How a nanobody meets a xanthine dehydrogenase accessory factor, one swap at a time

The target is the xanthine dehydrogenase accessory factor from Gammaproteobacteria, possibly one domain of it. The binder is a nanobody, a single antibody domain that makes contact mainly through three loops, CDR1, CDR2 and CDR3. Structures and outcomes alike are computed, not measured: the binding effects described here are plausible, but they remain predictions.

Target sequence: MQVDGERISIRMGAVYRVLLAGLSPVAEFCASFAVAMGYEVIVCDPRVEVTSGFSMPGVEVRGVLPAVFIAEGGCHSSTAVLALTHDPKLDDLSMLEAVRTEAFYIGAMGSMRTSSKRLERLGRIGGLDARVLERIHAPIGLNLGSKTPSEIAIAVMADILRVANGVSRAEV

Starting nanobody: QVQLQESGGGLVQAGGSLRLSCAASGSISSINIVGWYRQAPGKQREFVAISYYDATYYAGSVKGRFTISRDNAKNTVYLQMNSLEPEDTAVYYCNVYRNRRRYWGQGTQVTVSA

Structure prediction before any mutation:
Amino acid sequence: MQVDGERISIRMGAVYRVLLAGLSPVAEFCASFAVAMGYEVIVCDPRVEVTSGFSMPGVEVRGVLPAVFIAEGGCHSSTAVLALTHDPKLDDLSMLEAVRTEAFYIGAMGSMRTSSKRLERLGRIGGLDARVLERIHAPIGLNLGSKTPSEIAIAVMADILRVANGVSRAEV
Amino acid sequence: QVQLQESGGGLVQAGGSLRLSCAASGSISSINIVGWYRQAPGKQREFVAISYYDATYYAGSVKGRFTISRDNAKNTVYLQMNSLEPEDTAVYYCNVYRNRRRYWGQGTQVTVSA
Repeated sequence: MQVDGERISIRMGAVYRVLLAGLSPVAEFCASFAVAMGYEVIVCDPRVEVTSGFSMPGVEVRGVLPAVFIAEGGCHSSTAVLALTHDPKLDDLSMLEAVRTEAFYIGAMGSMRTSSKRLERLGRIGGLDARVLERIHAPIGLNLGSKTPSEIAIAVMADILRVANGVSRAEV
Repeated sequence: QVQLQESGGGLVQAGGSLRLSCAASGSISSINIVGWYRQAPGKQREFVAISYYDATYYAGSVKGRFTISRDNAKNTVYLQMNSLEPEDTAVYYCNVYRNRRRYWGQGTQVTVSA
């Protein structure tokens, strides 16, 4: 974030994007919070029964597989990719494509145990070394004892803000 | 390395069915992500279906009509296409993701007449 002189100009090239790689209760709260933070928000979910029942002002909904959207240039350097579903295979596909992009934040929901298993699996399947895997925040979000979907979403959005500002987890 | 060869395309009337096959030169049992894409005249290549372990995902336009499957013993990926529509006319490509690389077949033409 930067303020230019005595007048605050909108930094059009610095508009952050949140890409929700599939819908879930946590993802919906993240979308709501991201809109309130002034972010560009895109939801990708291939399930027509899910996308047809979801509408939120300020959110673009795409009825496509998130991994496909990502592979086709859906991420830039100011994009946060959030895999927050209960479909681990969908989230795996999203992560495999996201690590090939310039996205500044890439994360997947899960317990510590589930996240460790995911990273090992992605390394094996994708042929990814440890440096690439370290780009994936898994478990996603700050460790705040979050229990409800909205609390989990707060921890996710706070972690995105932390990374955007170059703040280490040890400092928060 | 994986080499892929599609077959089973052709001309079919609307409402008909086709089964596409994609033969792989190497074993696909160790390859966990296989898929089908298509490219209609004058359009970009678009996603059709992906199989990843026991999960399958489809483009909305084909869901419920198309089925991806594979037979690891035959080193073959399939796309069963039912209730075909003229909008399904395209060159169909199979795809395998392995070790950070995508391998593509040569494509097979599917033409659906009204």

Residue numbers simply count along each chain, so the binder's do not follow an antibody numbering scheme.

In the starting model, CDR2 does much of the work. The binder's Tyr52 lies against the target's Lys89, Asp92, Leu93 and Ile125 and hydrogen-bonds to Asp92. Its Tyr57 covers Leu65, Leu90 and Leu93, with hydrogen bonds to Asp87 and to the backbone of Leu90. Between them, Tyr53 touches Lys89 and Ile125, Asp54 forms a salt bridge with Lys89, and Ala55 rests on Lys89 too. From CDR1, Ile33 meets Leu93, while the framework residue Phe47 covers Leu65 and Val68. In CDR3, Tyr97 touches Gly126, Arg100 runs along Gly126, Gly127 and Leu128, and Arg102 pairs with Glu97. Each trial below changes the template, meaning the best design so far.

Trial 1 makes the swap p.Arg100Ile in CDR3. It comes out far behind the template in the prediction. The binder's Arg100 uses its backbone to hydrogen-bond with the target's own Arg100 and with Gly126, and Ile100 keeps both bonds. Contact with Gly127 disappears, while the binder's Tyr97 gains a hydrogen bond and packing with Glu97. Losing a long, charged side chain probably hurts, though the contacts alone don't account for so large a drop. The template stays as it was.

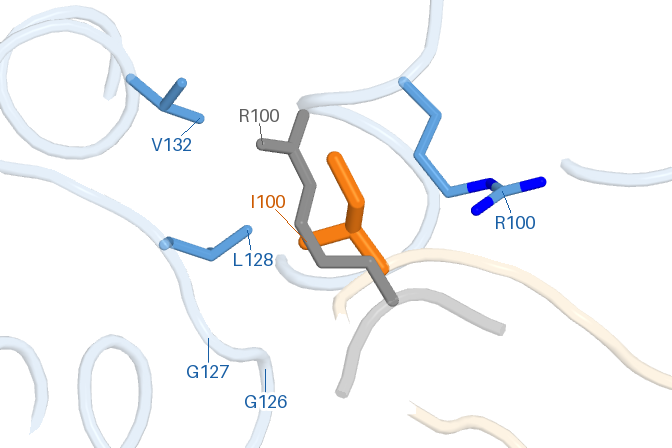
Close-up of p.Arg100Ile near the target's Arg100, Gly126, Gly127, Leu128 and Val132, with the old side chain in gray, the new one in orange and the target's residues in blue. In every panel, a dashed line is a polar contact in that particular model; the discussion ignores those that don't recur across predictions.

Trial 2 turns to CDR2 with p.Tyr57Ser. The predicted effect is strongly negative. Tyr57 had covered three target leucines, Leu65, Leu90 and Leu93, while hydrogen-bonding to Asp87 and the Leu90 backbone. With serine, the model no longer settles on a reliable placement. Serine is polar but small, so it likely cannot fill the space the ring occupied. The template is unchanged.

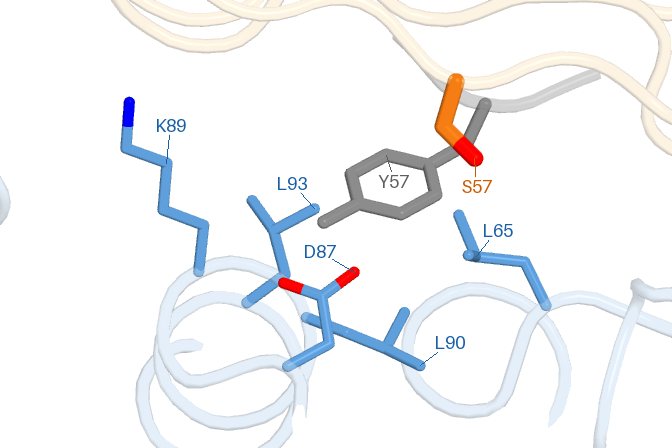
Close-up of p.Tyr57Ser beside the target's Leu65, Asp87, Lys89, Leu90 and Leu93.

Trial 3 tests p.Tyr52Val, also in CDR2. Computed binding goes down by a wide margin. The tyrosine had combined broad contact with Lys89, Asp92, Leu93 and Ile125 with a hydrogen bond to Asp92; the valine variant has no dependable pose. Valine is smaller and has no polar group, so it presumably gives up both kinds of contact. The swap is dropped.

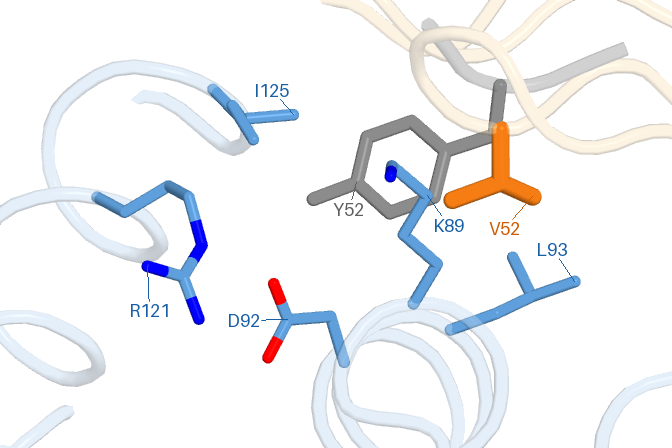
Close-up of p.Tyr52Val beside the target's Lys89, Asp92, Leu93, Arg121 and Ile125.

Trial 4 pairs two CDR2 swaps, p.Tyr52Asp and p.Ala55Trp. The pair is far inferior by the score. The template's Tyr52 bonds to Asp92 and its Ala55 sits on Lys89, but neither replacement is placed with confidence. An aspartate at 52 would bring negative charge towards the negative Asp92, a likely problem. Still, the pair was tried only together, so the blame can't be divided. Neither swap is kept.

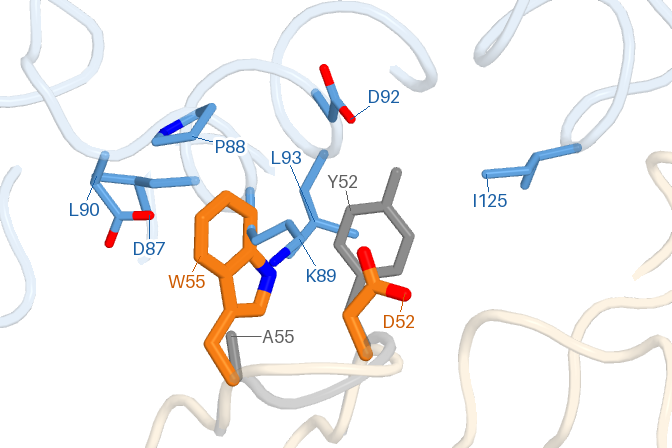
Close-up of p.Tyr52Asp and p.Ala55Trp laid onto the earlier design's pose, near the target's Lys89, Leu90, Asp92, Leu93 and Ile125.

Trial 5 combines p.Tyr52Arg with p.Asp54Ser. This double change is also far behind in the prediction, and its pose is uncertain at both positions. Position 52 loses its aromatic ring, and position 54 loses the negative charge that had paired with Lys89. An arginine at 52 would also place positive charge near that lysine. Any of these could contribute, and the trial doesn't separate them. The template holds.

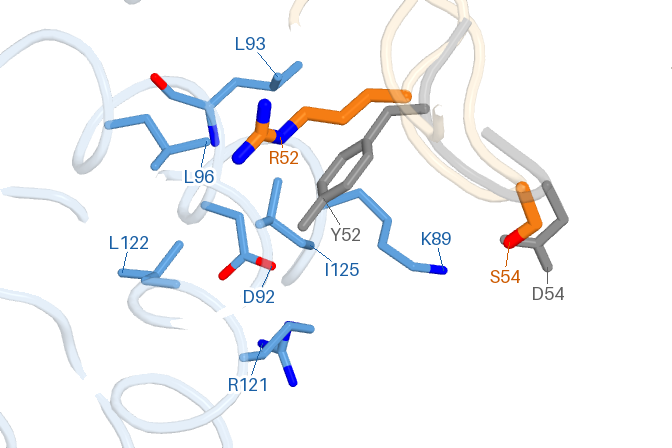
Close-up of p.Tyr52Arg and p.Asp54Ser laid onto the earlier design's pose, near the target's Lys89, Asp92, Leu93, Arg121 and Ile125.

Trial 6 returns to position 57 with p.Tyr57Phe, which removes only the hydroxyl group. The variant is inferior by the score, plainly so, though not by as much as the serine swap. Phe57 still covers Leu65, Leu90 and Leu93, and it touches Lys89 as well. What disappears are the hydrogen bonds to Asp87 and the Leu90 backbone. Their loss is the likeliest reason for the decline, although small shifts also appear in CDR3. Tyr57 remains in the template.

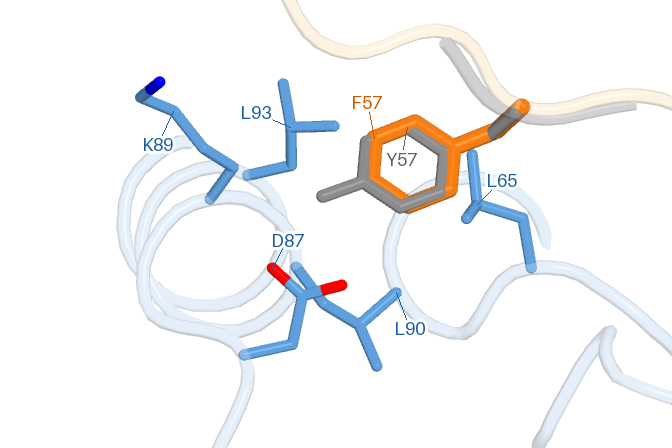
Close-up of p.Tyr57Phe beside the target's Leu65, Asp87, Lys89, Leu90 and Leu93.

Trial 7 places a histidine there instead: p.Tyr57His. Computed binding falls a long way. Histidine is both aromatic and polar, yet the model finds no trustworthy position for it. Its ring is smaller than tyrosine's, so it may not cover the leucines and reach the polar partners at once. This swap is not carried forward either.

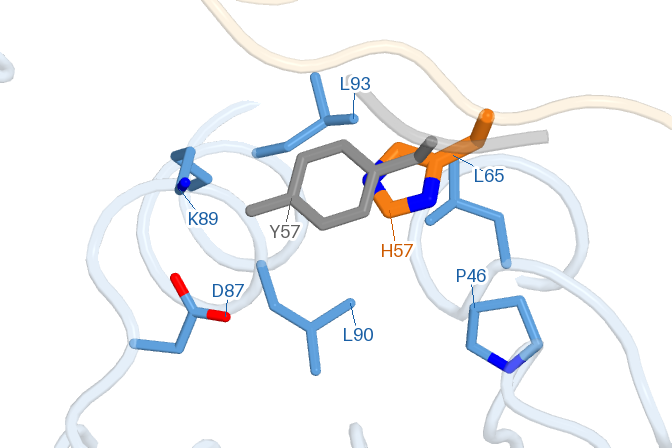
Close-up of p.Tyr57His beside the target's Leu65, Asp87, Lys89, Leu90 and Leu93.

Trial 8 moves to CDR1 with p.Asn32Val. It comes out ahead in the prediction, by a plain margin. The template's Asn32 sits at the edge of the interface, making only marginal contact with Ile125; Val32 packs against that isoleucine. A greasy side chain facing another greasy one is a natural fit, and probably the reason for the gain. The template now carries Val32.

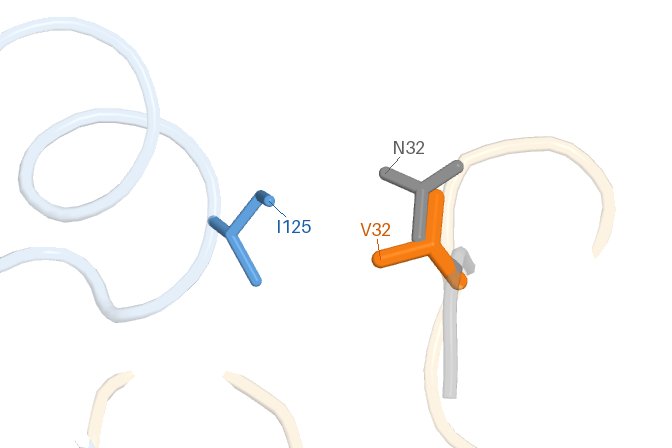
Close-up of p.Asn32Val beside the target's Ile125.

Trial 9 makes the CDR3 swap p.Asn99Lys. The score hardly moves. Both the asparagine and the lysine only graze Ile125, Gly126 and Gly127, so the added length and positive charge seem to find no useful partner. The template keeps Asn99.

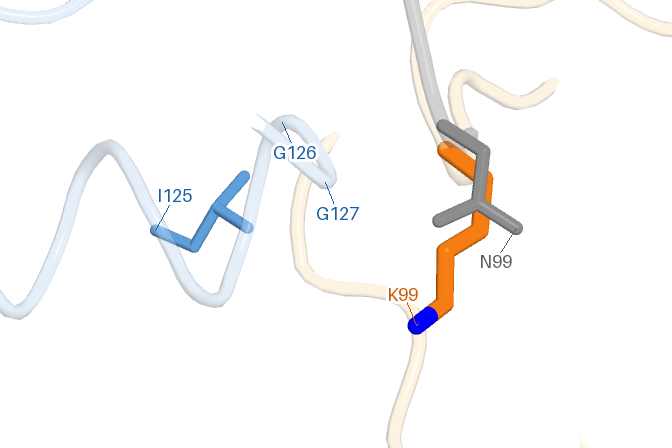
Close-up of p.Asn99Lys near the target's Ile125, Gly126 and Gly127.

Trial 10 puts a histidine at position 52: p.Tyr52His. The predicted effect is negative, and large. Here the binder takes up a different pose, in which His52 meets Leu93, Leu96 and Glu97 and no longer touches Lys89, Asp92 or Ile125. The smaller ring may not hold the original arrangement in place. Tyr52 stays.

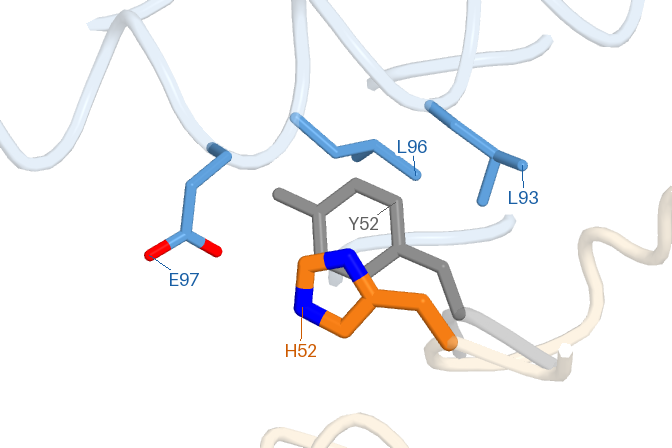
Close-up of p.Tyr52His in its new pose, with the old binder laid on top, near the target's Leu93, Leu96 and Glu97.

Trial 11 tries p.Tyr57Asn. By the score it is far inferior to the template. Asparagine can hydrogen-bond, but it has no ring to spread over Leu65, Leu90 and Leu93, and the model offers no firm placement. Polarity without bulk again appears insufficient. The swap is left behind.

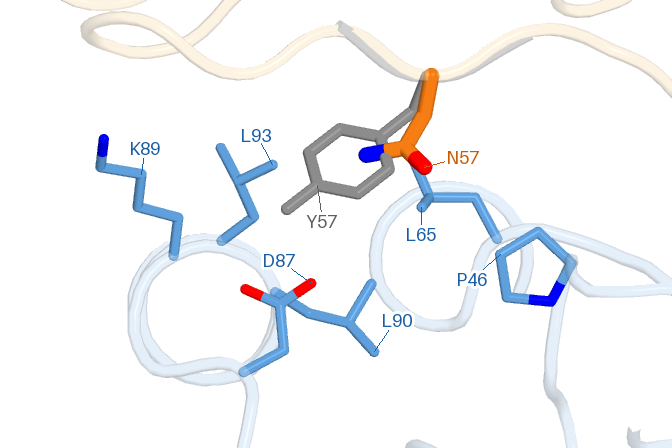
Close-up of p.Tyr57Asn laid onto the earlier design's pose, near the target's Leu65, Asp87, Lys89, Leu90 and Leu93.

Trial 12 changes CDR1 with p.Ser30Asn. It is level with the template in the prediction. Neither the serine nor the asparagine has a lasting contact with the target, which fits the flat result. Ser30 is retained.

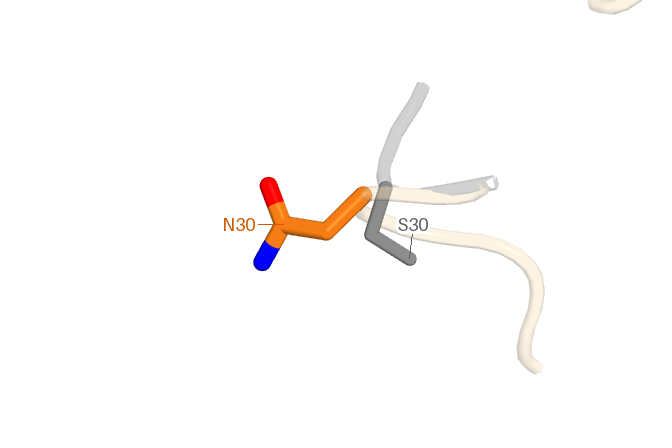
Close-up of p.Ser30Asn, where no target residue is close enough to be drawn.

Trial 13 joins p.Tyr57Glu in CDR2 to p.Arg100Gln in CDR3. The pair lands far behind in the prediction, with neither new side chain confidently placed. Glu57 would bring negative charge towards Asp87 and lose the aromatic surface, while Gln100 gives up arginine's positive charge. Both changes look unhelpful, but their shares can't be told apart. The template is kept.

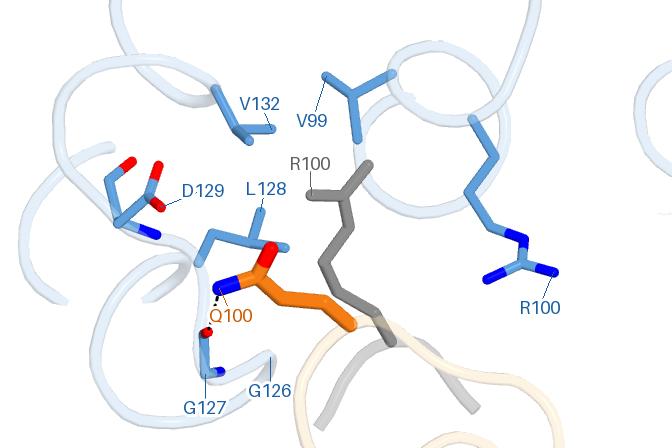
Close-up of p.Arg100Gln near the target's Arg100, Gly126, Gly127, Leu128 and Asp129.

Trial 14 brings together p.Tyr52Arg and p.Tyr53Phe, neighbours in CDR2. Computed binding goes down sharply. In the template, Tyr52 makes its broad contact and its bond to Asp92, while Tyr53 rests on Ile125; the model is unsure of both replacements. Exchanging an aromatic ring for a positive charge close to Lys89 is a plausible cause, but p.Tyr53Phe was not tested alone. Neither change goes forward.

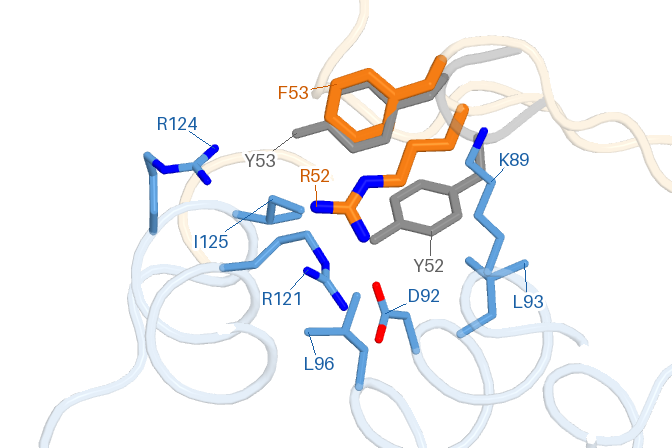
Close-up of p.Tyr52Arg and p.Tyr53Phe laid onto the earlier design's pose, near the target's Lys89, Asp92, Leu93, Arg121 and Ile125.

Trial 15 pairs p.Tyr53Leu in CDR2 with p.Arg102Lys in CDR3. The predicted effect is positive, a plain step up. Tyr53 had touched Ile125, whereas Leu53 lies against Lys89. Lys102 keeps the salt bridge to Glu97, as its positive charge allows, though it also sits near the like-charged Arg100 of the target. The binder's Tyr97 packs on Gly126 as well. Which swap brings the gain is unknown. Both join Val32 in the template.

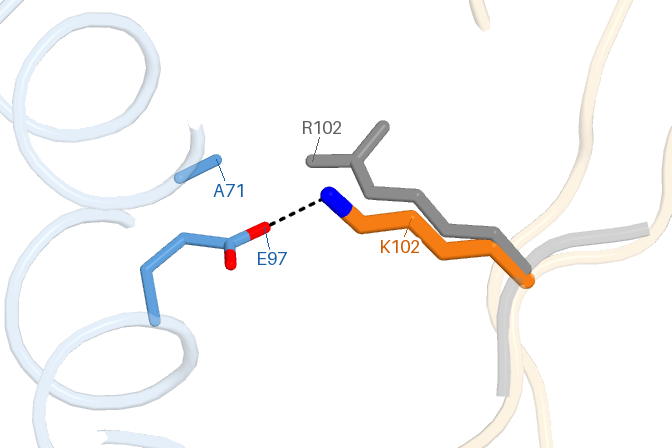
Close-up of p.Arg102Lys beside the target's Ala71 and Glu97.

Trial 16 couples p.Tyr57Thr with p.Arg100Lys. It falls far behind the template in the prediction, and neither new residue has a reliable pose. In the current template, the binder's Arg100 also forms a salt bridge with Asp129 and a side-chain hydrogen bond to the Gly127 backbone. Lysine keeps the charge, but threonine is much smaller than Tyr57, so lost coverage of the leucines is a reasonable suspect. The pair leaves that unproven, and the template stands.

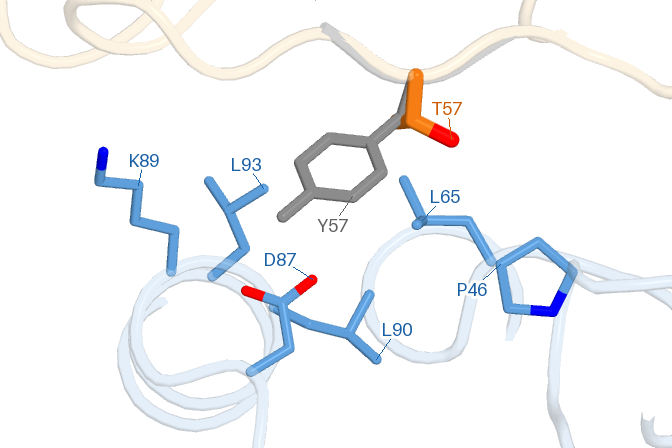
Close-up of p.Tyr57Thr laid onto the earlier design's pose, near the target's Leu65, Asp87, Lys89, Leu90 and Leu93.

Trial 17 makes the swaps p.Leu53Ile and p.Tyr97Phe. By the score, the result is far inferior. Ile53 still packs on Lys89, while Phe97 leaves Gly126 for the target's Arg100. The binder's Ile50 also loses its contact with Leu93. These modest changes don't explain such a large fall, and the two swaps can't be separated. Leu53 and Tyr97 stay.

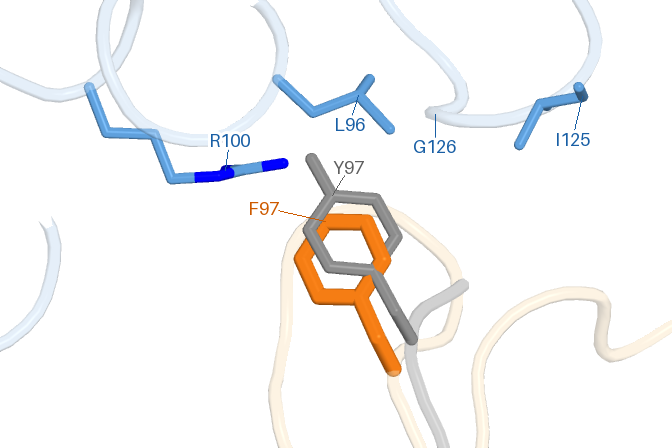
Close-up of p.Tyr97Phe near the target's Leu96, Arg100, Ile125 and Gly126.

Trial 18 sets p.Asn99Phe beside p.Arg100Lys, both in CDR3. Computed binding goes down, plainly rather than drastically. Phe99 makes only marginal contacts, now including Arg124. Lys100 preserves the backbone bonds to the target's Arg100 and Gly126 but loses the salt bridge to Asp129, the bond to the Gly127 backbone and the packing on Leu128. Those losses probably matter, although Phe99 may contribute. Neither swap is adopted.

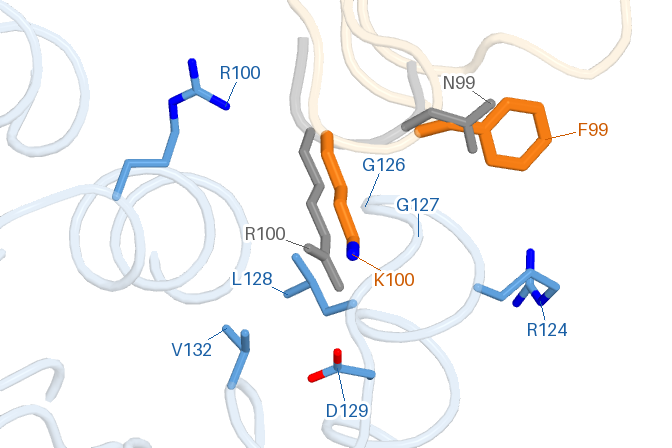
Close-up of p.Asn99Phe and p.Arg100Lys near the target's Arg100, Arg124, Gly127, Leu128 and Asp129.

The best design is therefore the one from trial 15, which carries p.Asn32Val, p.Tyr53Leu and p.Arg102Lys. It is predicted to be far better than the starting nanobody, and its modelled interface is a confident one.

Final nanobody: QVQLQESGGGLVQAGGSLRLSCAASGSISSIVIVGWYRQAPGKQREFVAISYLDATYYAGSVKGRFTISRDNAKNTVYLQMNSLEPEDTAVYYCNVYRNRRKYWGQGTQVTVSA

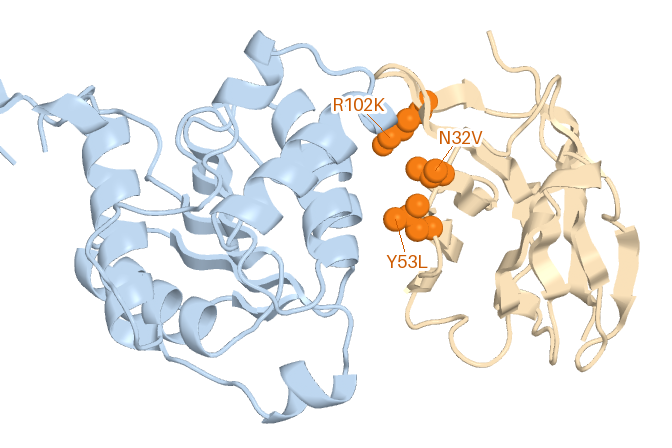
The whole final complex, with the target in pale blue, the binder in pale orange and the side chains that differ from the start as orange spheres.

What, then, does this target want from a binder? The predictions favor a large aromatic side chain with a hydroxyl group at positions 52 and 57. At 57, phenylalanine keeps the packing but loses the hydrogen bonds, and small polar residues and histidine do worse still. At 52, valine and histidine both fail by a wide margin, and the pairs containing aspartate or arginine fare no better.

At position 100, arginine is favored, because it combines the Asp129 salt bridge with contacts along Gly127 and Leu128. Isoleucine alone is far worse there, and lysine and glutamine appear only in losing pairs. Position 32 suits a greasy side chain against Ile125. Position 102 appears to want a positive charge for Glu97, and position 53 tolerates leucine against Lys89, but those two changes arrived together, so their separate worth is open. An acidic residue at 54 makes sense opposite Lys89, though its only test was in a pair. Tyr97 is best left alone until it is tested singly.

Positions 30 and 99 seem to offer little: asparagine at 30 and lysine at 99 change almost nothing. The things to avoid are shrinking the tyrosines at 52 and 57, stripping their polar groups, and placing negative charge near Asp87 or Asp92, a caution that rests on chemistry and on paired swaps.